Student: The target is a tetratricopeptide TPR_1 repeat-containing protein from Nostocales: MGDDQAAIADYNQALKINPNSDLAYKNRGVARSALGDKQGAIADYNQALKINPNDAEAYGNRGNARFALGDKQGAIADWKKAADLFREQGKTRLYQKALDLIRDLETSSLK

The starting binder is this nanobody, numbered sequentially along its chain: QVQLQESGGGLVQAGGSLRLSCAASGSFLRYNARGWYRQAPGKEREFVAGISIEGNTRYADSVKGRFTISRDNDTVYLQMNSLKPEDTAVYYCAAANVFSGPRPGEYEYWGQGTQVTVSS

Predicted starting complex, target first:
Amino acid sequence: MGDDQAAIADYNQALKINPNSDLAYKNRGVARSALGDKQGAIADYNQALKINPNDAEAYGNRGNARFALGDKQGAIADWKKAADLFREQGKTRLYQKALDLIRDLETSSLK
Amino acid sequence: QVQLQESGGGLVQAGGSLRLSCAASGSFLRYNARGWYRQAPGKEREFVAGISIEGNTRYADSVKGRFTISRDNDTVYLQMNSLKPEDTAVYYCAAANVFSGPRPGEYEYWGQGTQVTVSS
Repeated sequence: MGDDQAAIADYNQALKINPNSDLAYKNRGVARSALGDKQGAIADYNQALKINPNDAEAYGNRGNARFALGDKQGAIADWKKAADLFREQGKTRLYQKALDLIRDLETSSLK
Repeated sequence: QVQLQESGGGLVQAGGSLRLSCAASGSFLRYNARGWYRQAPGKEREFVAGISIEGNTRYADSVKGRFTISRDNDTVYLQMNSLKPEDTAVYYCAAANVFSGPRPGEYEYWGQGTQVTVSS
């Protein structure tokens, strides 16, 4: 928990130096999500994806944040995009994770 | 509710072994990277070991070669061999909410902790 606050400060500084860093936005989004700030996390993932629209992890992470906020349709869309990208990258276990999340949400078994 | 629960802690003599387990109560955590942290009295919580969805493992330097993290679908284990008094701490399991292997600051879900005490 305290590590996430320090990480956000570090990413804020990194973005001050390089405001076009998709990685810094993505990583700040992860830290924000871990602190419960799901809307702030989504905003950061949006920026990361604007800079790098092929970042499978950013789509997957945004889907998780949208799920946490009750946005089922948005979560499914993001997990589908992540799945497509992970398959193209040969990341079979992450691909399967995205498919399982979609299936479990569509069948109302995801807790 | 998402919930993690540790078990397997206890008192052990130096040089001994313990195996910690971390069970998840919700299906969402099955899809996440997992890890172990510890906190000794008067110290900050520190990373011990992590395991990604892909099976990649990471270890703190202080435990490399002595501890092994592993997982099945729902449960994550920490095998702790060659225990030292310095390993005495409350051990917490954790789960990330990210699609790749987490860095130490990326864990979102935490257990209640289990005490490990290593006597000399």

How does it sit?

Tutor: It lies across the target's helices. In CDR3, F99 nestles among target G60, W79, F86, A98 and L101, while E108 forms a salt bridge with target K38. CDR1 covers target F67 and the stretch from K97 to D104, and CDR2 meets target R93, L94 and K97. These structures and all binding effects come from a model's predictions, not from measurements.

Student: Binder E106, in CDR3, rests against target V30. What does E106->G do?

Tutor: The mutant is predicted to bind more tightly and becomes the reference, the design to beat. G106 makes a backbone hydrogen bond to target D4. Removing an acidic side chain probably eases the approach to this aspartate.

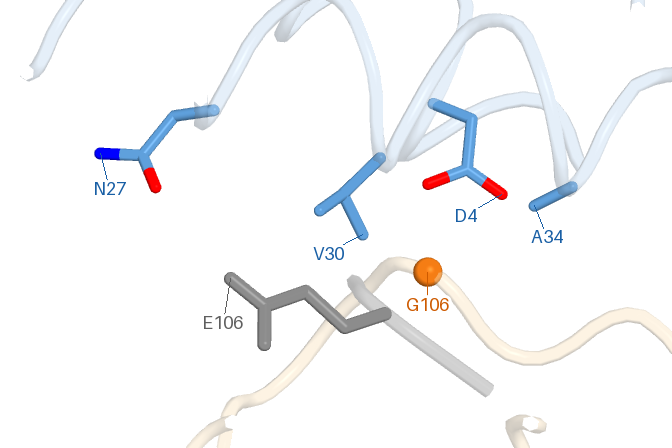
E106->G near target D4 and V30, with the old side chain gray, the new one orange and target residues blue. In every panel, a dashed line is a polar contact in that particular model; a bond that most other predictions lack is treated as absent in the text.

Student: In CDR2, I53 touches target L94 and K97, and its backbone bonds to R93. What about I53->V?

Tutor: It is predicted to be neutral, so the reference stays. Valine loses that bond but still reaches L94 and K97, suggesting the extra carbon is dispensable.

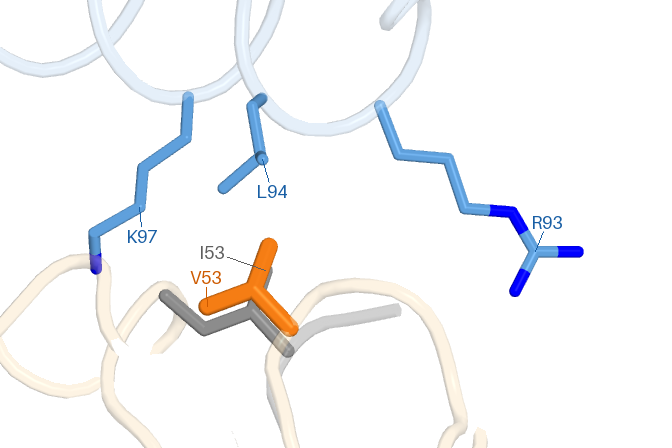
I53->V beside target R93, L94 and K97.

Student: And Y31->L, where CDR1's tyrosine leans on target K97?

Tutor: That is predicted to be tolerated, though it is not kept. Leucine also meets K97, so an aromatic ring seems optional.

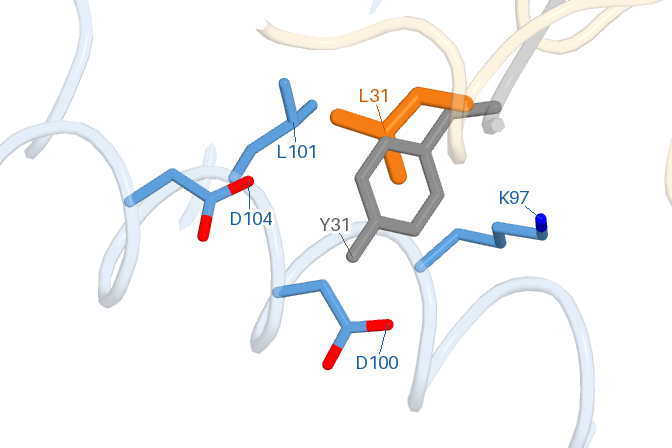
Y31->L with target K97, D100, L101 and D104.

Student: Next come S27->R, E54->D and G106->Y together. S27 grazes target D104, E54 touches L94, and G106 bonds to D4.

Tutor: The modelled interface deteriorates. R27 reaches target D104 and D54 keeps L94, while Y106 trades the D4 bond for contact with V30 and A31. That trade may hurt, but no replacement is isolated.

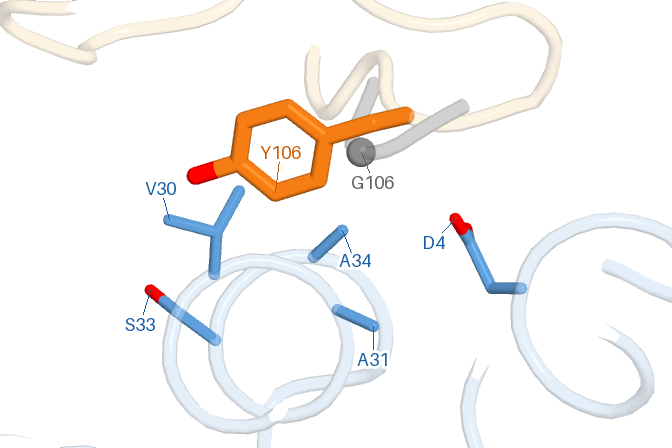
G106->Y near target D4, V30 and A31.

Student: What about E54->L alone, at that contact with target L94?

Tutor: It is expected to reduce affinity sharply. Leucine still touches L94, so the contacts don't explain it. Perhaps glutamate's charge matters beside target R93.

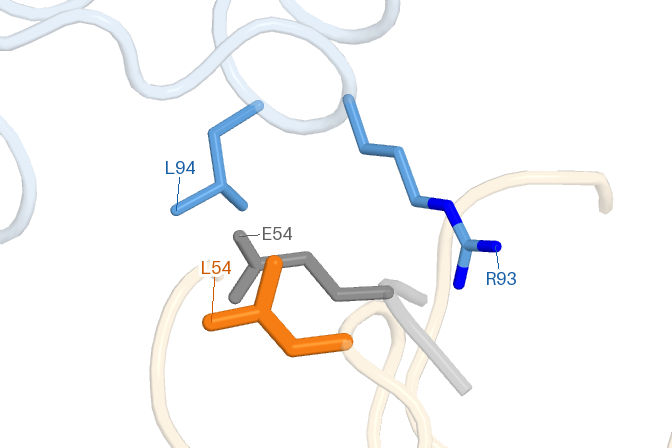
E54->L beside target R93 and L94.

Student: Now E54->D, F99->I and Y107->F. E54 meets target L94, F99 fills its pocket, and Y107 skims D4 and A34.

Tutor: This mutant is predicted to bind more weakly. I99 loses target G60, W79, A98 and L101, D54 hardly reaches L94, and F107 stays peripheral. An underfilled pocket is a plausible cause, though unproven.

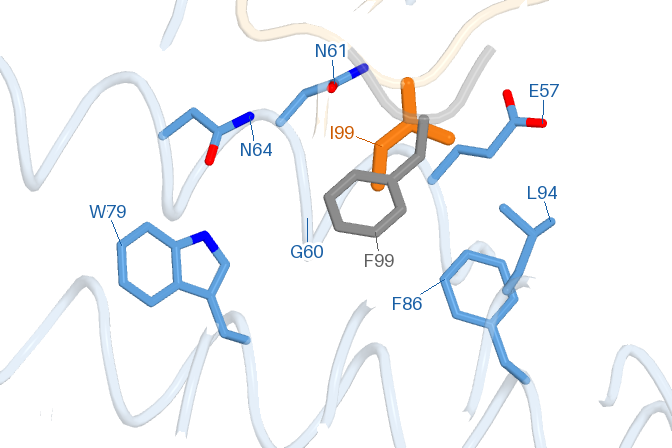
F99->I among target G60, W79 and F86.

Student: How about R30->S, Y31->L and E108->Q? R30's backbone bonds to target K97, Y31 touches it too, and E108 meets A34 and K38.

Tutor: Together they are predicted to be deleterious. S30 keeps its bond, L31 loosens from target K97, and Q108 loses the salt bridge. Since Y31->L alone is predicted to be neutral, suspicion falls on the others or the combination.

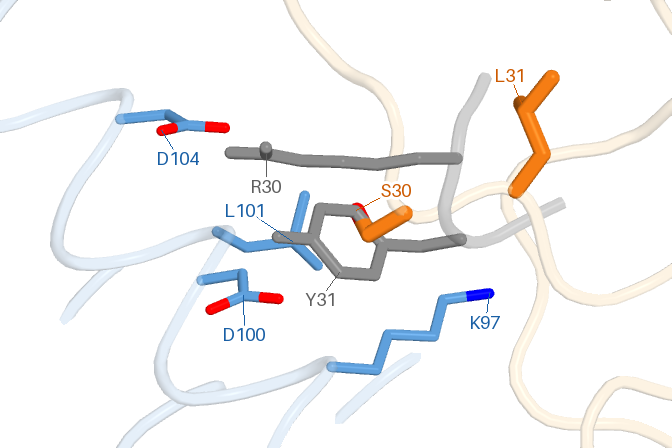
R30->S and Y31->L near target K97 and D100.

Student: What if the ring against target K97 stays, with Y31->F?

Tutor: Predicted binding is essentially unchanged, and the reference stands. F31 touches target K97 and D100 and adds a backbone bond to K97. The hydroxyl appears unnecessary here.

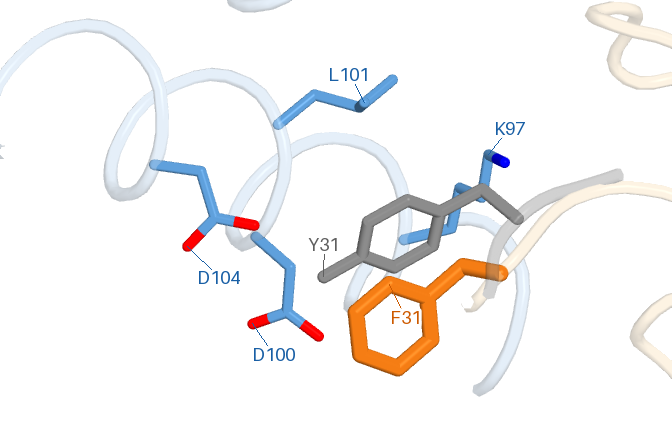
Y31->F with target K97 and D100.

Student: Consider F28->V, R30->D and V98->L. F28 covers target F67 and L101, R30 bonds to K97, and V98 sits against V30 and N61.

Tutor: The set is predicted to be damaging. V28 gives up its hydrophobic partners for a backbone bond to target K97, D30 has no stable contact, and L98 loses N61. Any of these could contribute.

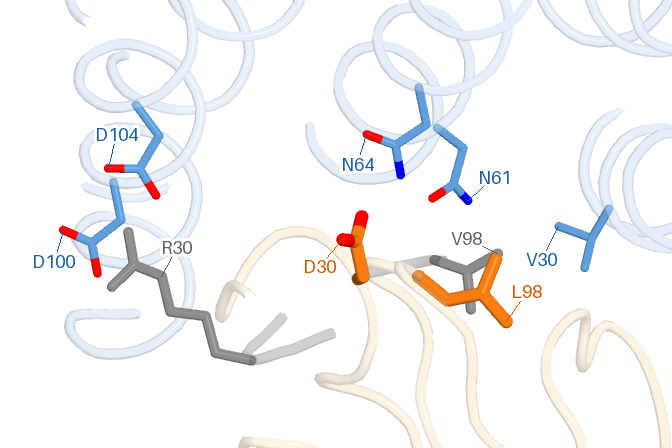
V98->L and R30->D with target V30, N61, D100 and D104.

Student: Y107 only brushes target D4 and A34. Does Y107->M matter?

Tutor: It is expected to reduce affinity. M107 just skims target A34, binder V98 loses target N61, and the binder's own R30 and R103 bring like charges close. Tyrosine may help support the loop.

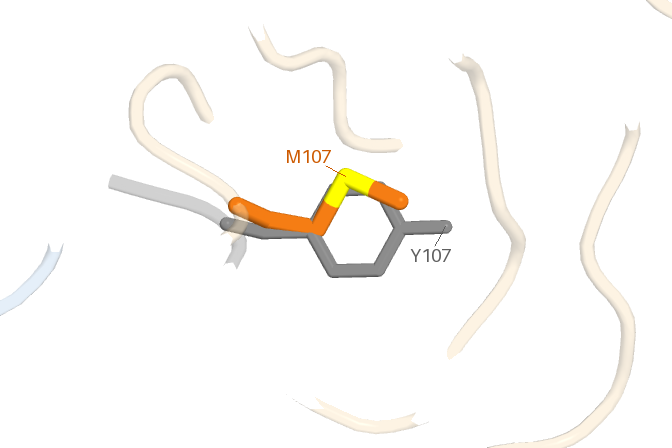
Y107->M, with no target residue close enough to be drawn.

Student: Next are F28->L, Y31->W and N97->T. F28 lies on target F67 and L101, Y31 on K97, and N97 hydrogen-bonds to N64.

Tutor: Weaker binding is predicted. W31 retains target K97, but L28 leaves its hydrophobic patch and T97 keeps only a backbone bond to N64. Either loss might be responsible.

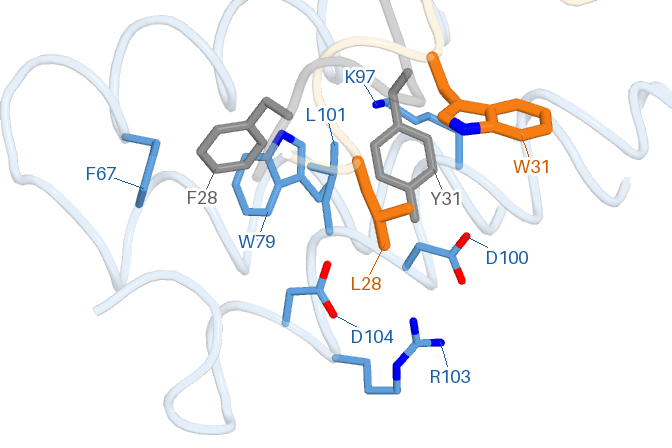
Y31->W and F28->L near target F67, K97 and L101.

Student: And F28->M and Y31->W with V98->E, whose valine touches target V30 and N61?

Tutor: The modelled interface deteriorates. M28 meets target L101 and D104 but misses F67, W31 adds R93, and E98 swaps V30 for a hydrogen bond to S33. The new contacts may not repay the lost hydrophobic packing.

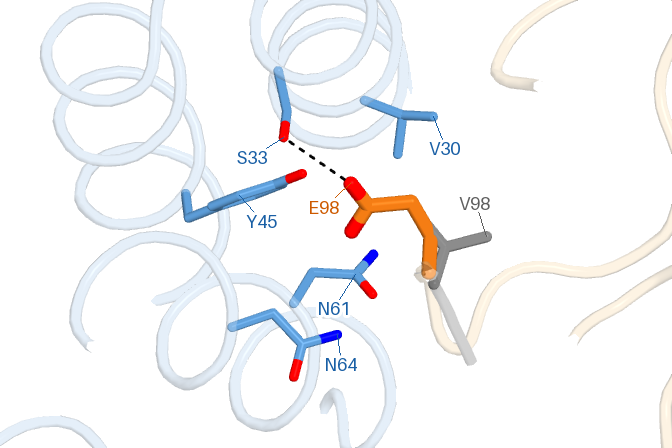
V98->E near target V30, S33 and N61.

Student: N32, in CDR1, has no lasting target contact. What does N32->L do?

Tutor: It is expected to enhance affinity, giving a new reference. L32 merely brushes target N64, but binder F28 gains N64, Y31 bonds to target D104, and E54 touches target R93. Leucine may work indirectly by settling the loops.

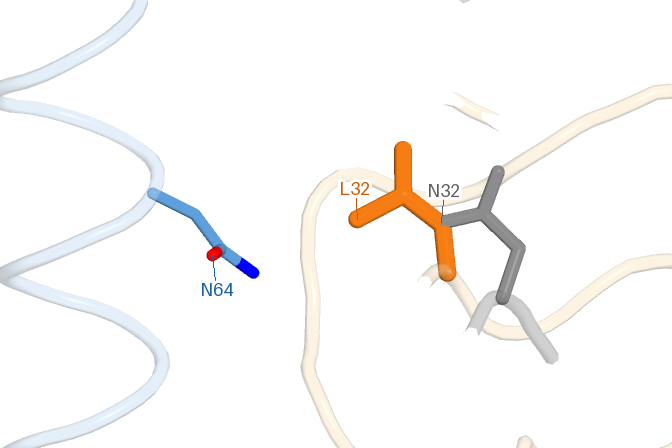
N32->L beside target N64.

Student: E108 now engages target S33, A34 and K38. What about E108->N?

Tutor: That is predicted to be severely damaging. Shorter and uncharged, N108 loses the salt bridge and the S33 hydrogen bond. The binder shifts and its F28 leaves target F67, suggesting that glutamate anchors the pose.

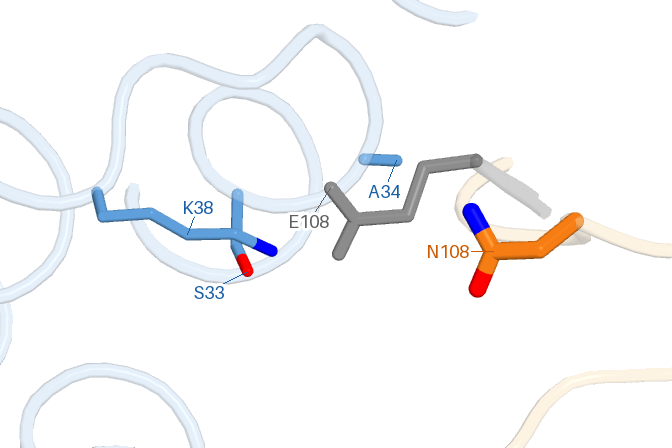
E108->N with target S33, A34 and K38.

Student: And E54->W? The glutamate touches target R93 and L94, with a backbone bond to R93.

Tutor: The mutant is predicted to bind far more weakly. It has no reliable modelled placement, so new contacts cannot be read. Lost charge and added bulk are both possible causes.

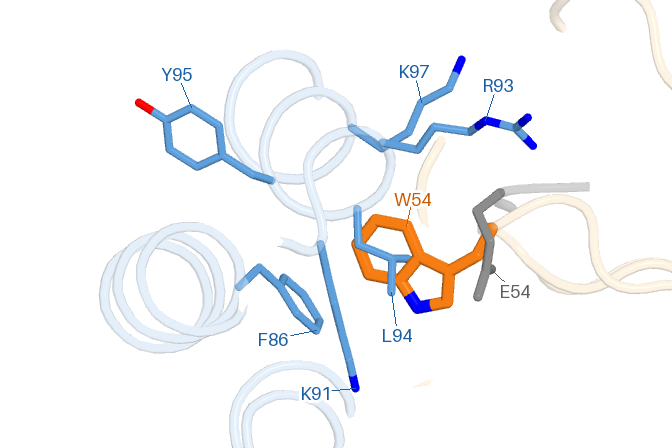
E54->W laid onto the reference's pose, near target R93, L94 and K97.

Student: Now I53->V, N56->S and F99->M. I53 touches target L94 and K97, N56 has no regular partner, and F99 meets G60, N61, F86, A98 and L101.

Tutor: The combination is predicted to be advantageous, and all three replacements enter the reference. V53 keeps target K97, S56 stays free, and M99 holds G60, A98 and L101. Flexible methionine may suit the pocket, but credit cannot be assigned.

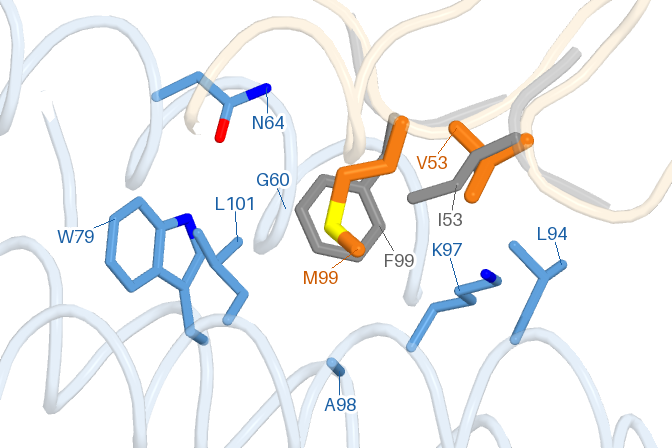
F99->M and I53->V with target G60, K97, A98 and L101.

Student: What about V53->L, G106->D and Y107->F? V53 touches target K97, G106 bonds to D4, and Y107 grazes D4 and A34.

Tutor: The modelled interface deteriorates badly. L53 adds target L94, F107 loses contact, and D106 exchanges the D4 bond for V30. Binder S27 and F28 also lose bonds to target K111. An acid near D4 may be unwelcome, though it is not tested alone.

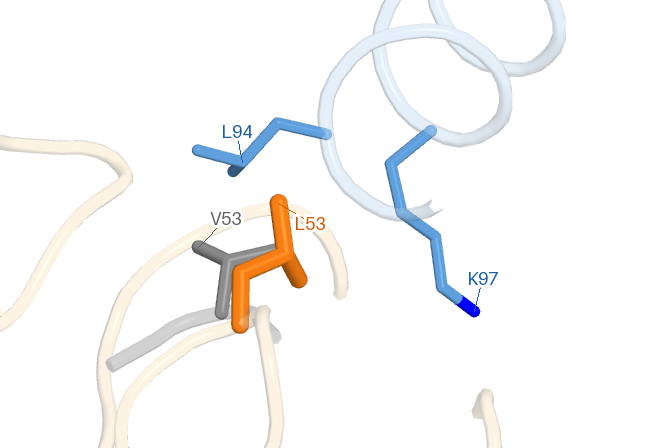
V53->L beside target L94 and K97.

Student: And V98->M, at the contact with target V30 and N61?

Tutor: It is predicted to be strongly deleterious. M98 keeps target V30 but loses N61, and neighboring binder M99 loses target L101. A longer side chain probably displaces the loop.

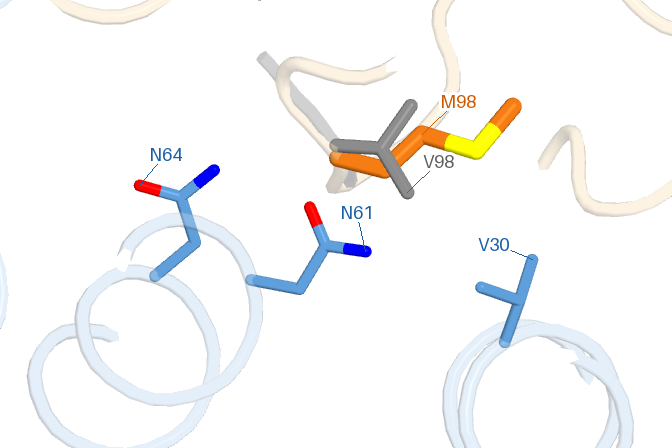
V98->M with target V30, N61 and N64.

Student: Which design comes out best overall?

Tutor: The one carrying N32->L, I53->V, N56->S, F99->M and E106->G: QVQLQESGGGLVQAGGSLRLSCAASGSFLRYLARGWYRQAPGKEREFVAGISVEGSTRYADSVKGRFTISRDNDTVYLQMNSLKPEDTAVYYCAAANVMSGPRPGGYEYWGQGTQVTVSS

Its modelled interface is confident, and it is predicted to bind far more tightly than the start.

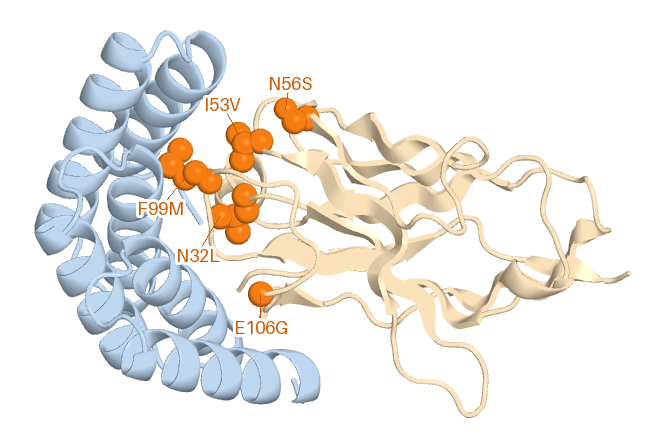
The final complex, with the target pale blue, the binder pale orange and side chains that differ from the start as orange spheres.

Student: So what does this target want from a binder?

Tutor: The predictions favor glutamate at binder 108 for target K38 and S33, and at 54 beside target R93 and L94. They favor compact valine at 98 against target V30 and N61, and methionine or phenylalanine at 99 in the pocket by target A98 and L101. Glycine suits 106 near target D4, while leucine at 32 and tyrosine at 107 seem to support the loops. Phenylalanine at 28, over target F67 and L101, looks worth keeping, although it never changes alone. Near target K97, position 31 accepts tyrosine, phenylalanine or leucine, and 53 accepts isoleucine or valine. The predictions argue most strongly against hydrophobic replacements at 54, a longer side chain at 98, and losing the glutamate at 108.